The target was a sugar ABC transporter permease from Cyanophyceae.

Target sequence: MTAASAVQFTVNFNDPDFDDDERDREAQNLLRQLNDLNDLDVEAKPAVDPNPPEGSKPFLGLLVGALTAEVNFENAKALMGFLGNRLAGKSIELKVEANGRSLEVSASSQAELEAAIDAAKEFLSA

Starting minibinder sequence: SNKKLVMIMRWTYKIEEGQKEPIALPVALAGILFVIPIYPATAEEMEKEVQDQLNNKYKDKGYSLKVKIKKEDGFLIINIDIYKDEENN

Structure prediction before any mutation:
Amino acid sequence: MTAASAVQFTVNFNDPDFDDDERDREAQNLLRQLNDLNDLDVEAKPAVDPNPPEGSKPFLGLLVGALTAEVNFENAKALMGFLGNRLAGKSIELKVEANGRSLEVSASSQAELEAAIDAAKEFLSA
Amino acid sequence: SNKKLVMIMRWTYKIEEGQKEPIALPVALAGILFVIPIYPATAEEMEKEVQDQLNNKYKDKGYSLKVKIKKEDGFLIINIDIYKDEENN
């Protein structure tokens, strides 16, 4: 495997109608679905602080309902397509980071989520 | 007026002092993919230019976009709040 540019995605399920257990379940469900995408070589993890400092001020140690996913740059558009389809109609925040650039989007309807996905794909193509 | 915030987009780009190449800002909304080149300028000048182009592109399409641009320690931060006009005749 050649070293390729990595793209990091962060998905945060922030639906105000969900409690923390439901947000965590949504994140775990998406994590399982990402593991089923064998052809995209996605590396996905829950977004939590694995080592909170003992006795010191914690930085955000618990990110309930959030996950990160890492893919090679060439697969990032396909992952965006999958995410757009699976997240349709949900209240989410999406962050895409690559090569010192980032895009953060908060969208609350399917039409606006689709627009956000299109913008992210073009962002990745630049 | 009946406007509803439907999307927030924030881009962050590294910029270099003395850079002359424009930053390509992609915007996709209402079935239109559109790239705005942002040339080196003050944050206020960049904001006005982007705001004007978006106003021109979307004024009659049921959307209003509010642009804020700032420079922060070598980064250009572009925030766009997107409002949809509610369908009233």

All structures and outcomes described here came from computation, not from measurement.

The first candidate carried Y83F, at a binder position with no steady target contact. The replacement was predicted to be harmless but offered no gain, so the parent sequence, the best design so far, was retained. F83 also stayed clear of the target. Elsewhere, binder R10 lost its salt bridge to target E104 at no evident cost.

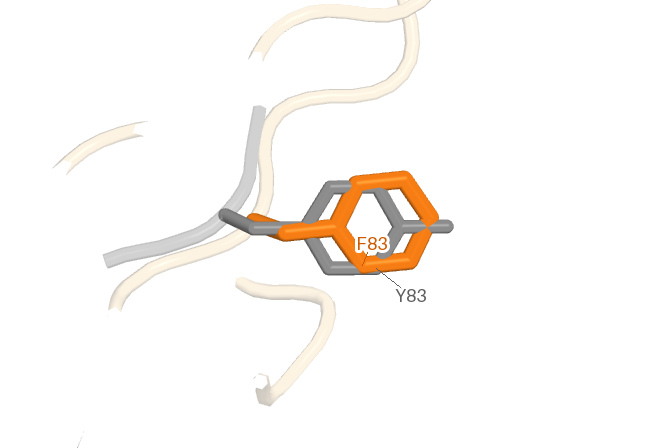
Y83F is shown with the old side chain in gray and the new in orange; target residues, blue in close-ups, are too distant to appear. Dashes in these pictures mark polar contacts in a single prediction; the text counts only contacts that most of the models share.

W11L/P26Y changed a tryptophan that lay against target L103 and F123 and a proline that touched target E122 and F123. The pair was computed to be highly unfavorable. No reliable binding mode emerged. Leucine may have covered the hydrophobic patch less fully, or tyrosine may have crowded the target helix, but the effects could not be separated.

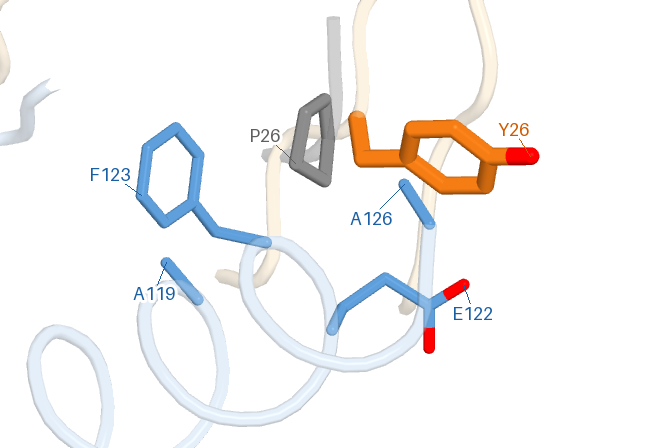
P26Y is overlaid on the parent pose beside target A119, E122, F123 and A126.

In M7H/L33N, the original methionine nestled among target V105, A107, E112 and A116, while the leucine met target E122. These replacements were predicted to impair binding severely. The binder could not be placed with confidence, perhaps because both traded nonpolar packing for polar groups that are costly to bury.

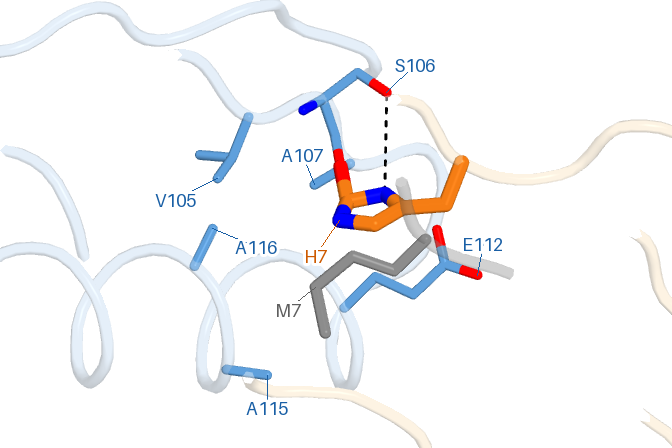
M7H is shown with target V105, S106, A107, E112, A115 and A116.

I8L/P26Y altered an isoleucine whose backbone paired with that of target S106, along with the proline beside target E122 and F123. The modelled interaction became much weaker. There was no dependable complex to inspect. P26Y was a plausible cause, having appeared in two poor candidates, although it was not tested alone.

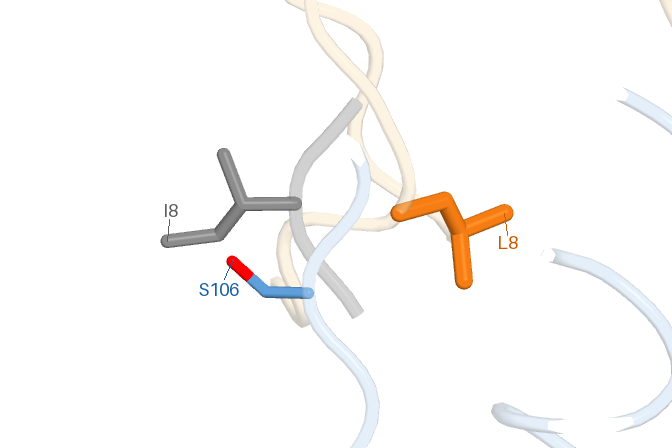
I8L is shown beside target S106.

A28M enlarged a side chain on the binder's second strand that rested against target helix residues D118 and A119. It was predicted to be harmful. M28 kept the contact with D118 but not A119, and the salt bridge from binder R10 disappeared. The close approach of the helix probably suited alanine better.

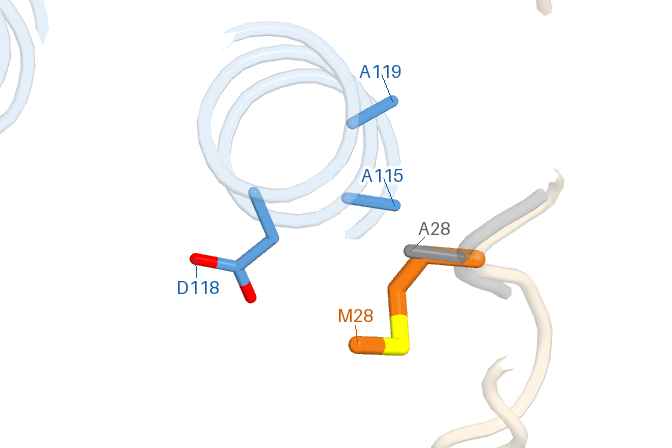
A28M is shown with target A115, D118 and A119.

R10H/T12I changed two residues of the binder's first strand whose backbones hydrogen-bonded to those of target E104 and S102, respectively. The arginine also formed a salt bridge with E104. The combination was predicted to be very damaging, and it yielded no trustworthy arrangement of the two chains. Histidine is shorter than arginine and mostly uncharged, while isoleucine lacks threonine's hydroxyl, so either may have been a poorer match for these polar target residues.

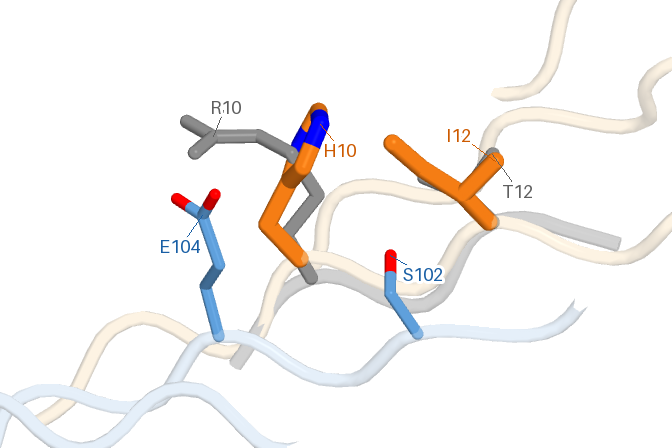
R10H/T12I is shown with target S102 and E104.

K14P replaced a lysine in the binder's first strand that only grazed target G100. This candidate was predicted to improve binding and became the parent sequence. P14 settled against target G100 and R101, although binder M9 lost contact with target L103 and binder R10 lost its salt bridge. The proline ring may have stiffened the backbone, and removing a positive charge near R101 may also have helped.

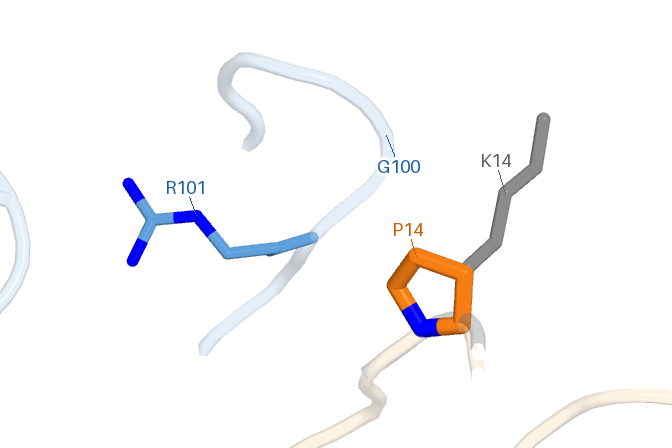
K14P is shown beside target G100 and R101.

In A28M/Y63R, the alanine had been touching target A115, D118 and A119, and the tyrosine, on the fourth strand, had been hydrogen-bonded to target E112. The result was computed to be unfavorable. R63 made a salt bridge with E112 and binder R10 regained its own with target E104, but M28 again gave up A119, and binder P26 parted from target F123. The added charge pairs apparently did not make up for disturbed packing along the helix.

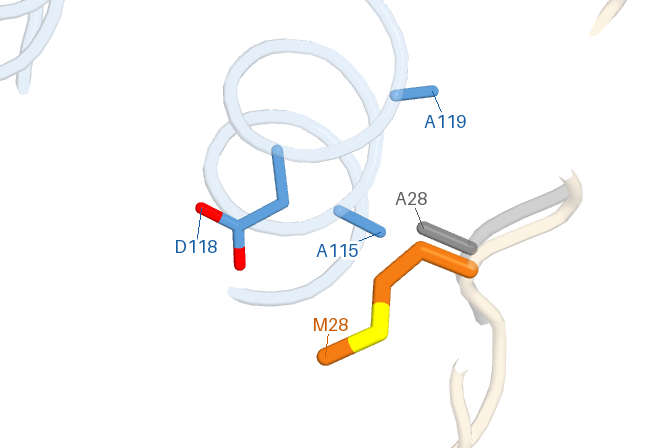
A28M is drawn next to target A115, D118 and A119.

I8Y/P26R replaced the isoleucine that shared a backbone hydrogen bond with target S106 and the proline that lay against target E122 and F123. The modelled interaction got much stronger, and this candidate, still carrying K14P, became the parent sequence. Y8 preserved the backbone pairing, leaned on target E104 and S106, and formed a hydrogen bond to target E93. R26 stayed against E122 and added a salt bridge to it. Tyrosine's long reach and hydroxyl probably suited the polar face of the target sheet, and arginine complemented the acidic helix, but neither replacement could be credited alone.

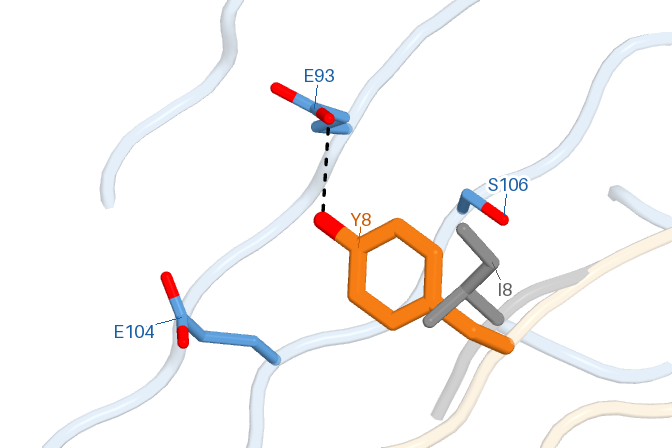
I8Y is shown with target E93, E104 and S106.

V6N/P14S removed a valine in contact with target E112 and the proline adjoining target G100 and R101. Together they were predicted to be very harmful. The binder shifted on the target, leaving N6 just brushing target K45 and P46 and S14 without a consistent partner. Binder R26 and A28 lost their packing against the helix. The two original residues may have helped secure opposite ends of the paired strand.

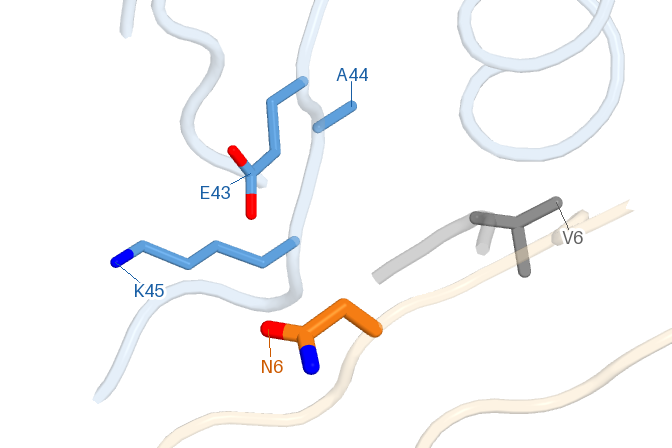
V6N is shown near target E43, A44 and K45, with the old binder superimposed on the new pose.

The next candidate, M9V/A28N, changed a methionine that reached target V105 and A119 and the alanine facing target D118 and A119. It was computed to be strongly unfavorable. V9 touched only V105, and N28 made no more than glancing contact with target A115. Valine was probably too short to span the target's strand and helix, and asparagine may have been too large or polar for the alanine's space.

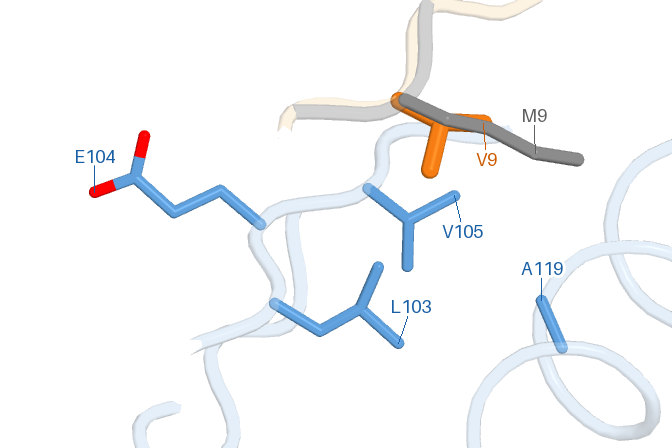
M9V is shown among target L103, E104, V105 and A119.

R10T exchanged the arginine that held target E104 through both a backbone hydrogen bond and a salt bridge. This replacement was predicted to impair binding. T10 retained the backbone bond but could not supply the charge pair. A long, positive side chain therefore seemed preferable here, although the bridge itself had vanished in earlier candidates without an obvious penalty and may not have been the whole explanation.

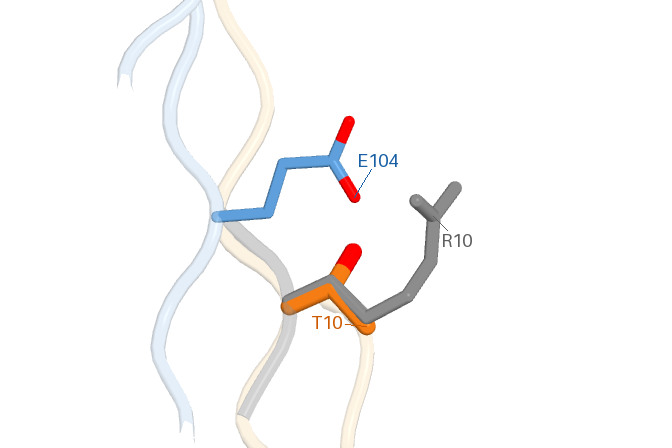
R10T is shown opposite target E104.

M7E put a glutamate in place of the methionine surrounded by target S106, E112, A115 and A116. On its own, it was predicted to be severely damaging. No credible complex was obtained. The likely reason was that a carboxylate would have been partly buried against the target's alanines, close to the like charge of E112.

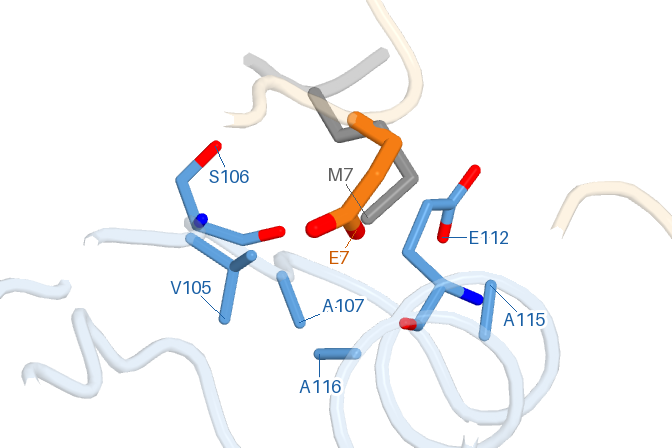
M7E is overlaid on the parent pose with target V105, S106, A107, E112, A115 and A116.

In R26P/F75M, the arginine had been salt-bridged to target E122, while the phenylalanine, on the fifth strand, had scarcely reached target G100. The modelled interaction got weaker. P26 rested on target E122 and F123 with no charge pair, M75 remained marginal, and binder R10 lost its salt bridge. Because little changed at position 75, the loss of R26 was the more probable cause, though it was not isolated.

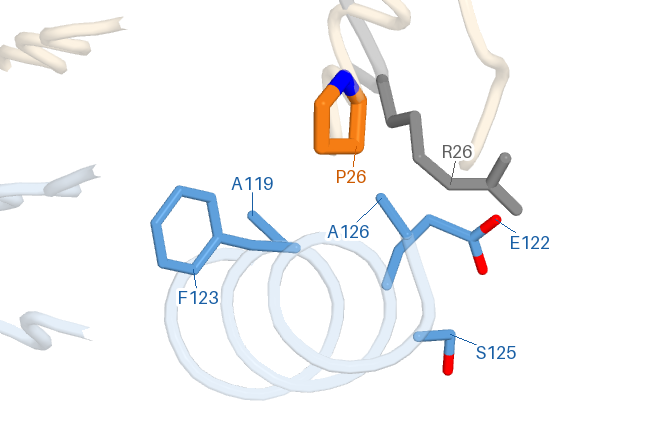
R26P is shown with target A119, E122, F123, S125 and A126.

L33I swapped a leucine on the binder's third strand, next to target E122, for its isomer. It was predicted to be tolerated, with essentially no change, and the parent sequence was kept. I33 met the same glutamate, suggesting that this contact did not depend on where the side chain branched.

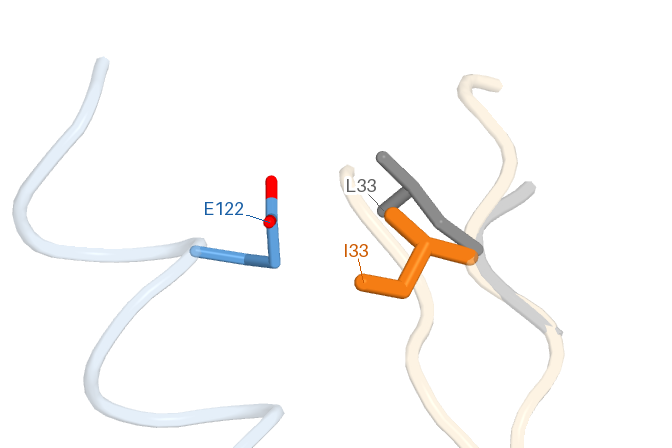
L33I is shown beside target E122.

Y8R/A28K replaced the tyrosine that engaged target E93, E104 and S106 and the alanine against target D118 and A119. The pair was predicted to impair binding greatly. R8 kept only the backbone bond to S106, while K28 touched target D118 and E122, and binder R26 no longer packed against E122. Nearby acidic residues were apparently not enough to make added positive charge useful, perhaps because the ring's contacts and the alanine's close fit were both lost.

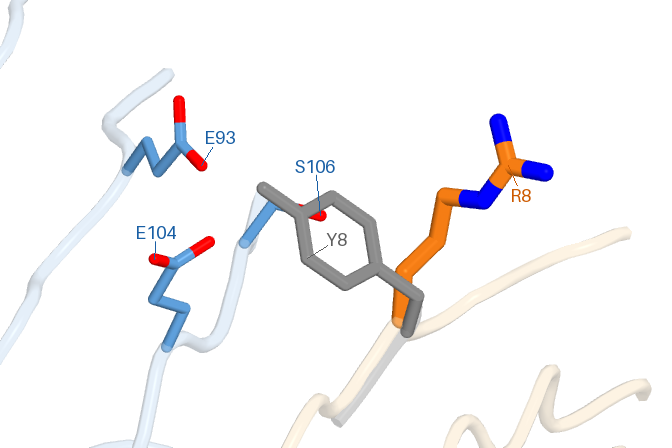
Y8R is shown with target E93, E104 and S106.

The best design overall carried I8Y/K14P/P26R, and its modelled interaction was much stronger than that of the starting minibinder.

Final sequence: SNKKLVMYMRWTYPIEEGQKEPIALRVALAGILFVIPIYPATAEEMEKEVQDQLNNKYKDKGYSLKVKIKKEDGFLIINIDIYKDEENN

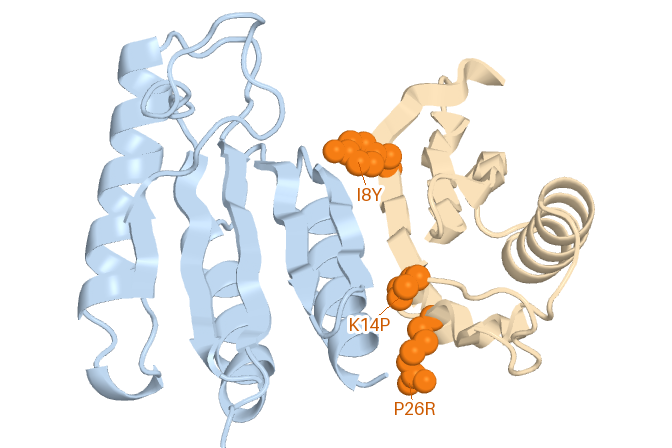
The final complex is shown with the target in pale blue, the binder in pale orange and the side chains changed by I8Y/K14P/P26R as orange spheres.

For this target, the predictions favored a binder strand whose backbone at positions 8, 10 and 12 paired with target S106, E104 and S102. Along that strand they favored large nonpolar side chains at positions 7, 9 and 11, reaching toward target L103, V105, A115, A116, A119 and F123, with binder V6 and P14 at either end. Tyrosine at position 8 and arginine at positions 10 and 26 complemented target E93, E104 and E122, respectively. Position 28 did best as alanine, while position 33 accepted leucine or isoleucine.

The predictions argued most directly against a negative charge at binder position 7, a short neutral side chain at position 10 and added bulk at position 28. Tyrosine at position 26, smaller residues at positions 9 and 11, and polar residues at positions 6, 14 and 33 also appeared worth avoiding, although that evidence came only from paired replacements.